The bacterial sulfurtransferase targeted here poses a mixed chemical problem. Its site sets proline, aromatic and methionine side chains among charged groups and exposed backbone, so a binder has to cover nonpolar surface while finding partners for the polar atoms it takes out of water.

Target sequence: MKSVQKLLASTAMAALLALPASAMADHHGEMKVKITPKIGKVSVMHNGKSVDIMRNQDQSHMVNPAFAKTSRKCPPFCIQPMNLGSGVETVGEVEVIHYAKRLSDGDSSVMLVDSRTPEWVTRGTIPGAVNIPFTKLAPSMGADPVTIADQMIEFGAKEQDGMWDFRDAKTIVLFCNGMWCGQSPMSIKTLLRFGYPADKIKWFRGGMQTWEVLGLTIVK

Starting design, a helical minibinder of 66 residues: SLEEKMEELKNSPPKKWYDIVEENIDGKEIKTKEQFEEQVLEAMEKAVEDEEVYYGLQYVYEKLFN

The two are predicted to dock like this:
Amino acid sequence: MKSVQKLLASTAMAALLALPASAMADHHGEMKVKITPKIGKVSVMHNGKSVDIMRNQDQSHMVNPAFAKTSRKCPPFCIQPMNLGSGVETVGEVEVIHYAKRLSDGDSSVMLVDSRTPEWVTRGTIPGAVNIPFTKLAPSMGADPVTIADQMIEFGAKEQDGMWDFRDAKTIVLFCNGMWCGQSPMSIKTLLRFGYPADKIKWFRGGMQTWEVLGLTIVK
Amino acid sequence: SLEEKMEELKNSPPKKWYDIVEENIDGKEIKTKEQFEEQVLEAMEKAVEDEEVYYGLQYVYEKLFN
């Protein structure tokens, strides 16, 4: 017992002397709560600042109360099908993270769009997302033609001879609050009506709810 | 309060979603927050086949009662 305690104390002292600063500095070396087995975190840019997309490292952390309710009436909280149709790909959180990384690395051919109204965005959004509310795209919600045209130009569409040219248009990934939310589907259907290519549109169906349930980073 | 949120809706661009609420609630006098919530839900159930009305009402519901 005395020799074992001396060995443990010597090992602990050597480890503490050699590792305390390294172990404290190494609090970033290996993450317990990873995104995937291969990905611990992904650094991206949001409004000119570097932000780490990662999961919350507190394994007792609970989801934001705004997204904690599960059994809500349909309507308004009806579950949407996996696919919107019309050739629009449905994507998940890992794909969104990869799009955010591409955008952050200078790929201006992609864009991540929060389709919610601004008051939701001030409560938190996905790093790298821009807020383009569905009310600025959908004529049925009062979007005027000048606002719609400005958004098409921001997406990289070009007006030629009274028609939209989408050859250089961005791949856009749209989301809203959750699997019931119609805000991003309405934006998507409006874009398709304008002739936006379906293969350049991605729907993040899970939205903020699944993002927050997984403990992923939000920005305010 | 419901009153504050309703005033925000009336003054928020675009105002068309407020018009959707008025058209789909059939002009009924609304006395309480609970009565208005029920009327919005009834209007959504009637609008399930009209996607623009349905999602406009969903937006109104989340803004007022979430």
């Amino acid at each position: 017992m005395k020799s074992v305690q001396k060995l443990l104390a010597s090992t602990a002292m050597a480890a503490l002397l050699a590792l305390p600063a390294s172990a404290m500095a190494d609090h970033h070396g290996e993450m317990k709560v990873k995104i995937t087995p291969k990905i611990g975190k992904v650094s991206v840019m949001h409004n000119g600042k570097s932000v780490d997309i990662m999961r919350n490292q507190d394994q007792s952390h609970m989801v934001n109360p705004a997204f904690a309710k599960t059994s809500r009436k349909c309507p308004p909280f009806c579950i949407q099908p996996m696919n919107l149709g019309s050739g629009v790909e449905t994507v998940g959180e890992v794909e969104v993270i990869h799009y955010a990384k591409r955008l952050s690395d200078g790929d201006s051919s992609v864009m991540l769009v929060d389709s919610r109204t601004p008051e939701w965005v001030t409560r938190g959004t996905i790093p790298g997302a821009v807020n383009i509310p569905f009310t600025k795209l959908a004529p049925s919600m009062g979007a005027d033609p000048v606002t719609i045209a400005d958004q098409m130009i921001e997406f990289g569409a070009k007006e030629q001879d009274g028609m939209w040219d989408f050859r250089d248009a961005k791949t856009i990934v749209l989301f809203c609050n959750g699997m019931w939310c119609g805000q991003s589907p309405m934006s998507i259907k409006t874009l398709l009506r304008f002739g936006y290519p379906a293969d350049k549109i991605k729907w993040f169906r899970g939205g903020m709810q699944t993002w927050e349930v997984l403990g992923l980073t939000i920005v305010k | 309060s419901l009153e504050e949120k309703m005033e925000e809706l009336k003054n928020s661009p675009p105002k068309k979603w407020y018009d959707i609420v008025e058209e789909n609630i059939d002009g009924k006098e609304i006395k309480t927050k609970e009565q208005f919530e029920e009327q919005v839900l009834e209007a959504m159930e009637k609008a399930v086949e009209d996607e623009e009305v349905y999602y406009g009402l969903q937006y109104v519901y989340e803004k007022l009662f979430n």

The structures and binding outcomes are all predictions, with no experimental measurements behind them. Each mutant is built on and compared with the working design, the best so far.

## Mutant 1: Glu62→Phe

Applied to the starting design, Glu62→Phe is predicted to strongly disfavor binding. Glu62, on the binder's fourth helix, hydrogen-bonds to target Trp180, whereas the mutant has no reliable placement on the target. A phenyl ring cannot replace that bond, which may explain the loss.

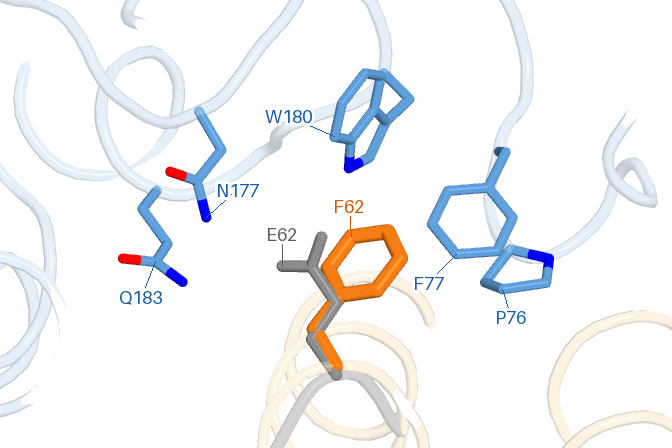
Glu62→Phe laid onto the earlier design's pose near target Asn177, Trp180 and Gln183, with the old side chain gray, the new one orange and target residues blue. In every panel, a dashed line is a polar contact in that particular model; only those that persist from model to model count as bonds in the text.

## Mutant 2: Glu52→Lys

Once Glu52→Lys is introduced, the binder is expected to hold the target far more loosely. Glu52, also on helix 4, rests against target Ser140 and forms a salt bridge with target Arg193. No convincing complex emerges with lysine, plausibly because it turns that attraction into repulsion.

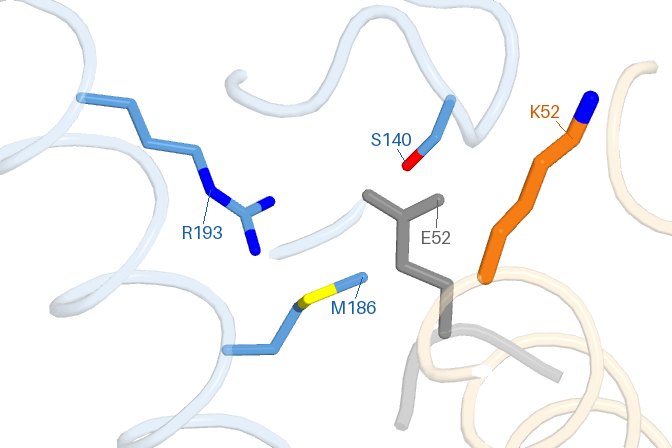
Glu52→Lys beside target Ser140, Met186 and Arg193.

## Mutant 3: Tyr55→Met

Tyr55→Met probably leaves the modelled binder bound much less tightly. This helix 4 tyrosine hydrogen-bonds to target Gln80 and lies against target Gly182 and Met186. Methionine is nonpolar but offers neither ring nor hydroxyl, and the mutant's position is uncertain, suggesting that hydrophobicity alone is insufficient.

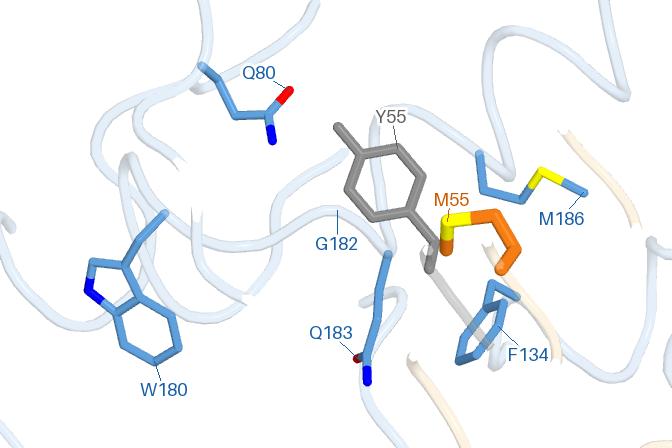
Tyr55→Met among target Gln80, Gly182 and Met186.

## Mutant 4: Tyr61→Val

Per the model, Tyr61→Val probably impairs recognition severely. Tyr61, on helix 4, covers target Pro76 and Phe77, both natural partners for an aromatic ring. Valine is likely too short to do the same, and no dependable binding mode remains.

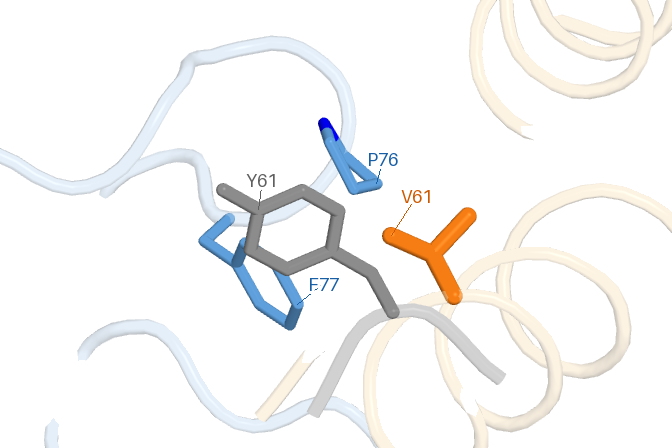
Tyr61→Val opposite target Pro76 and Phe77.

## Mutant 5: Leu41→Phe

Applied to the working design, Leu41→Phe heavily disfavors predicted binding. Leu41 reaches from helix 3 to target Pro76, while the mutant cannot be placed with confidence. The larger, rigid ring may crowd this target loop or the binder's own helices.

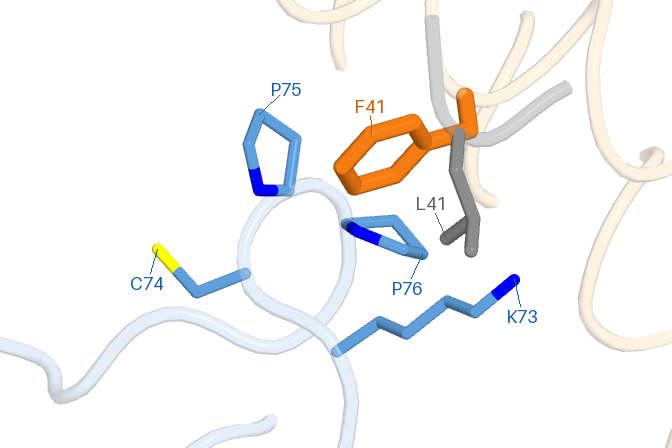
Leu41→Phe next to target Lys73, Cys74, Pro75 and Pro76.

## Mutant 6: Tyr55→Ser

With Tyr55→Ser in place, computed binding is far looser. The tyrosine's contacts with target Gln80, Gly182 and Met186 give way to an ill-defined complex. Serine keeps a hydroxyl, but presumably lacks the reach for the hydrogen bond and the surface for packing.

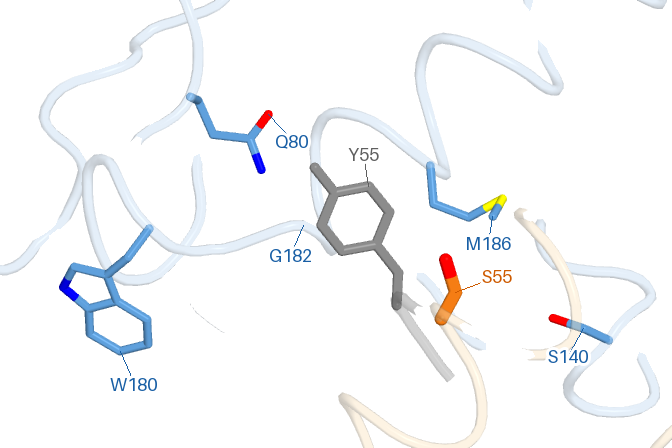
Tyr55→Ser with target Gln80, Gly182 and Met186.

## Mutant 7: Tyr61→Arg

Tyr61→Arg is predicted to leave the binder much less tightly bound. No trustworthy arrangement replaces the packing against target Pro76 and Phe77. Arginine has the length that valine lacks, so the two results suggest that this patch prefers a broad, uncharged ring.

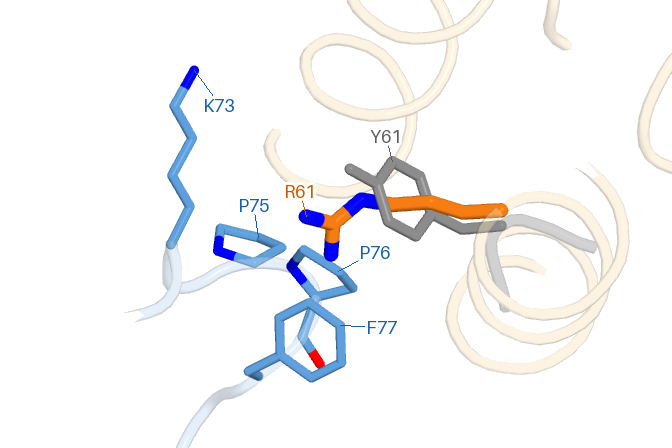
Tyr61→Arg laid onto the earlier design's pose, near target Pro75, Pro76 and Phe77.

## Mutant 8: Glu52→Gln

According to the model, Glu52→Gln probably weakens recognition greatly. Glutamine keeps glutamate's size but cannot form the salt bridge to target Arg193, and the bound orientation becomes uncertain. Alongside the lysine result, this points to a need for negative charge. The start remains the working design.

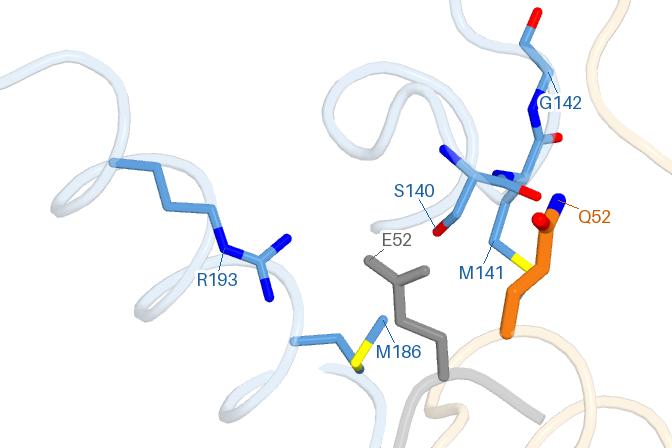
Glu52→Gln superimposed on the earlier design's pose, with target Ser140, Met186 and Arg193.

## Mutant 9: Asn66→Glu

Applied to the working design, Asn66→Glu favors predicted binding. The binder's terminal loop residue leaves target Trp120 to form a salt bridge with target Arg72 and lean on target Phe77. Elsewhere, binder Trp17 gains contact with target Thr135. The new charge pair is a likely source of the benefit, and Glu66 is carried forward.

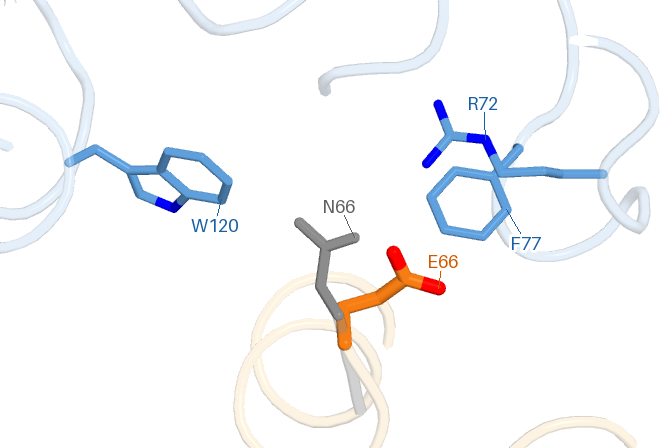
Asn66→Glu with target Arg72, Phe77 and Trp120.

## Mutant 10: Leu41→Ile

Once Leu41→Ile is introduced, the binder is expected to bind more tightly. Leucine sits against target Pro76, whereas isoleucine only grazes target Lys73, Pro75 and Pro76. These contacts do not explain the gain, though relief of crowding would also fit the phenylalanine result. Ile41 is kept.

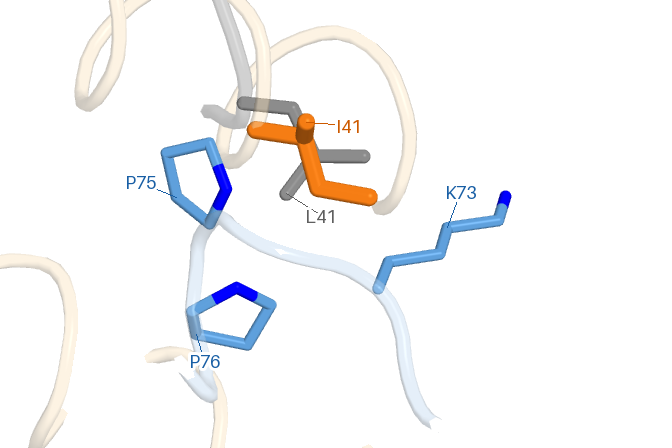
Leu41→Ile near target Lys73, Pro75 and Pro76.

## Mutant 11: Trp17→Tyr/Glu52→Asp

Trp17→Tyr/Glu52→Asp probably leaves the modelled binder more tightly bound. On helix 2, Trp17 touches target Thr135 and Met141; Tyr17 keeps Met141, settles against target Ser140 and hydrogen-bonds to its backbone. The shorter Asp52 stays on Ser140, gives up target Met186 and moves its salt bridge from target Arg193 to Lys189.

Nearby, binder Lys16 trades packing against Ser140 and Met141 for a hydrogen bond to the Ser140 backbone. Binder Glu51 and Tyr59 pick up Met186 and Met141 respectively, while binder Pro14 loses Thr135. Added backbone bonding with the charge preserved may account for the gain, but neither substitution is tested alone. Both enter the working design.

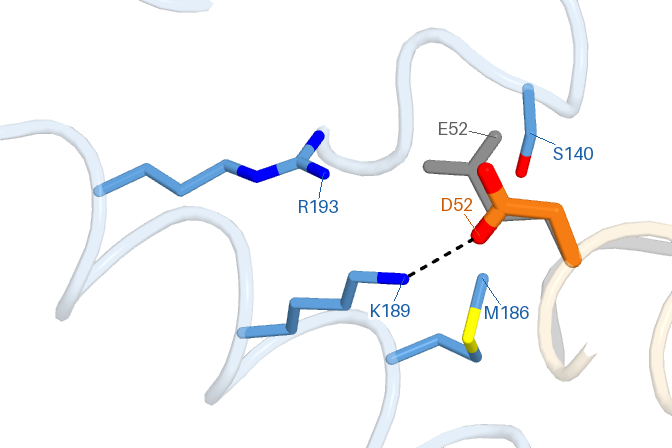
Glu52→Asp with target Ser140, Met186, Lys189 and Arg193.

## Mutant 12: Lys16→Thr/Glu62→Arg

Per the model, Lys16→Thr/Glu62→Arg probably impairs recognition sharply. In the working design, Glu62 now hydrogen-bonds to target Trp120, Asn177 and Gln183; arginine, unable to accept such bonds, merely lies against target Trp120 and Trp180. Thr16 touches target Met141 and Gly142, but both it and binder Tyr17 lack the earlier bonds to the target's Ser140 backbone. Either disruption could be responsible, and the pair is dropped.

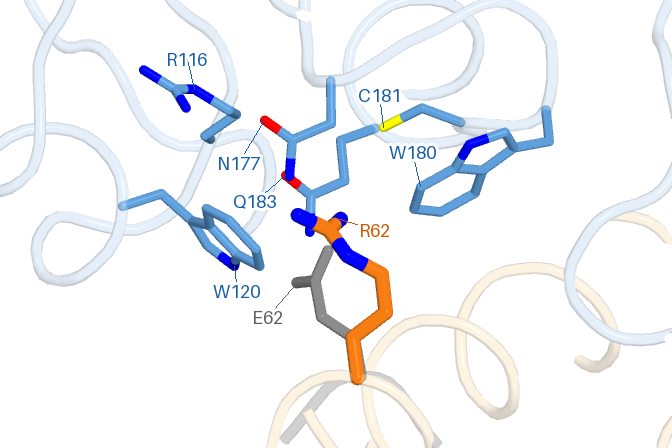
Glu62→Arg among target Trp120, Asn177, Trp180 and Gln183.

## Mutant 13: Tyr54→Thr

Made in the working design, Tyr54→Thr strongly disfavors computed binding. This helix 4 ring rests on target Pro75, while threonine scarcely reaches target Pro76. Binder Glu62 also loses its hold on target Trp120. New contacts from binder Asp52 to target Arg193 and binder Gln58 to target Phe77 apparently cannot compensate, so Tyr54 stays.

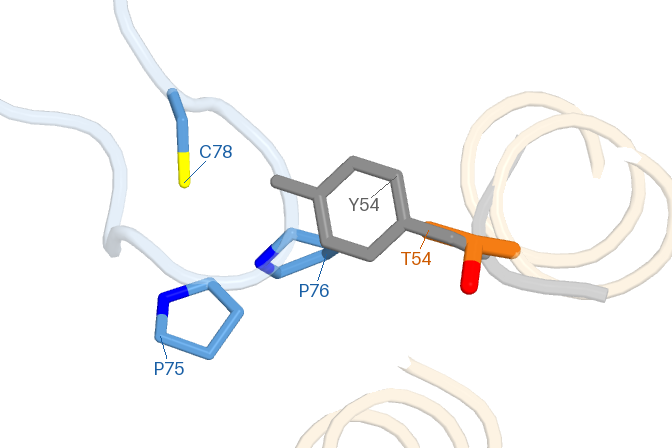
Tyr54→Thr beside target Pro75, Pro76 and Cys78.

## Mutant 14: Pro14→Val

With Pro14→Val in place, the binder is predicted to bind about as before. Either small nonpolar residue meets target Met141 from helix 2, which may explain the tolerance. Binder Ile41 gains contact with target Pro75, and binder Glu51 loses target Met186. The working design keeps Pro14.

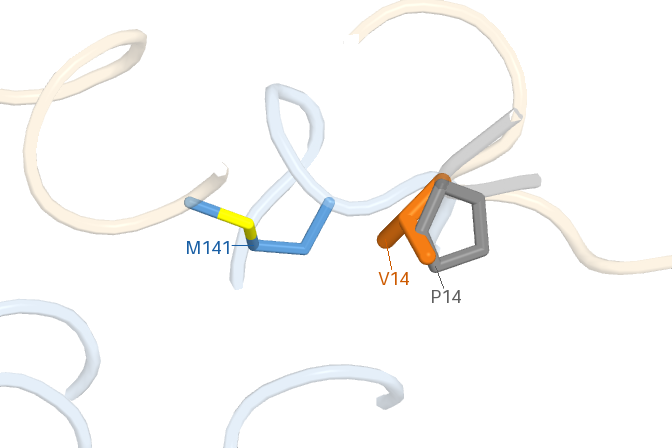
Pro14→Val next to target Met141.

## Mutant 15: Tyr17→Gln/Tyr55→Gln

Tyr17→Gln/Tyr55→Gln is expected to leave the binder far less tightly bound. Tyr17 engages target Ser140 and Met141, and Tyr55 target Gln80, Gly182 and Met186, but the mutant finds no credible fit. Glutamine can hydrogen-bond, yet probably cannot reproduce ring packing. The effects are inseparable here, although the earlier Tyr55 mutants suggest that losing this ring could suffice. Both tyrosines stay.

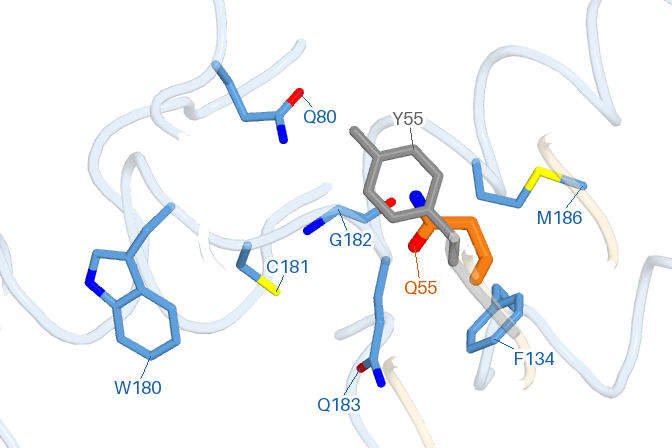
Tyr55→Gln surrounded by target Gln80, Phe134, Gly182 and Met186.

## Mutant 16: Asp52→Asn

In the model, Asp52→Asn probably impairs recognition greatly. Asparagine preserves the shape and the contact with target Ser140 but loses the salt bridge to target Lys189. Binder Gln58 gains packing with target Trp180, and binder Glu51 loses target Met186. As with Glu52→Gln, the missing charge is the likeliest cause, and Asp52 is retained.

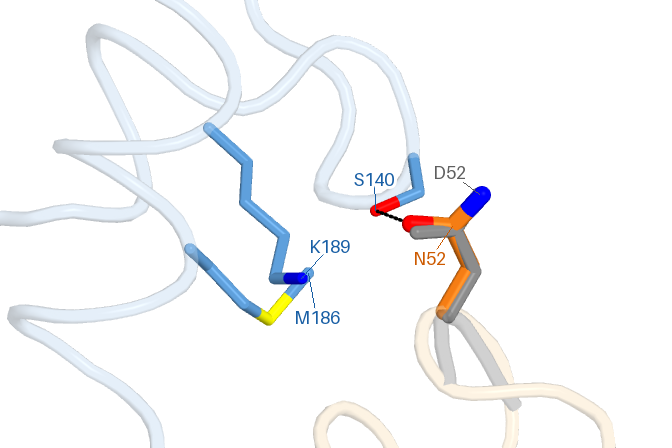
Asp52→Asn with target Ser140, Met186 and Lys189.

## Mutant 17: Tyr17→Lys/Met44→Trp

Applied to the working design, Tyr17→Lys/Met44→Trp is predicted to strongly disfavor binding. Tyr17 holds target Ser140 and Met141, and Met44 on helix 3 fits against target Pro75 and Pro76; the mutant's contacts cannot be assigned reliably. Lysine may sacrifice ring packing and tryptophan may be too bulky, but their shares are unknown. Neither is kept.

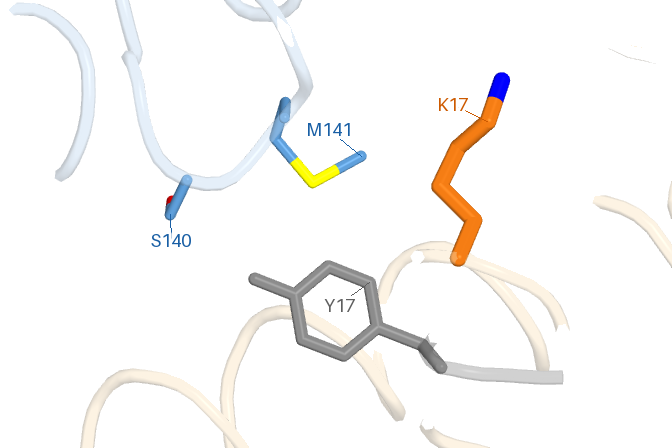
Tyr17→Lys laid onto the earlier design's pose, beside target Ser140 and Met141.

## What the target wants

The best design overall is mutant 11, which carries Trp17→Tyr/Leu41→Ile/Glu52→Asp/Asn66→Glu. It is predicted to bind far better than the start, through a confidently modelled interface.

Final sequence: SLEEKMEELKNSPPKKYYDIVEENIDGKEIKTKEQFEEQVIEAMEKAVEDEDVYYGLQYVYEKLFE

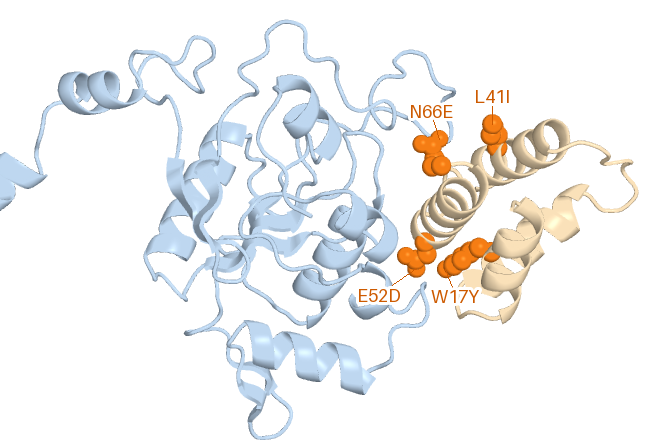
The whole final complex, with the target pale blue, the binder pale orange and side chains that differ from the start as orange spheres.

The predictions favor an interface carried by binder helix 4, with aromatic rings at 54 and 61 against the target's Pro75 to Phe77 loop and a tyrosine at 55 that both packs and bonds to target Gln80. They also favor acids at binder positions 52, near target Lys189 and Arg193; 62, among the target's hydrogen-bond donors; and 66, opposite target Arg72. Binder Gln58, Tyr59 and Lys63 add backbone bonding, packing and a salt bridge respectively, but are untested.

On the binder's flanking helices, the predictions prefer isoleucine at 41, support Tyr17 in combination with Asp52, and accept proline or valine at 14. They argue against replacing the tested helix 4 tyrosines with nonaromatic residues, neutralizing or reversing the charge at 52, and putting phenylalanine at 41 or 62.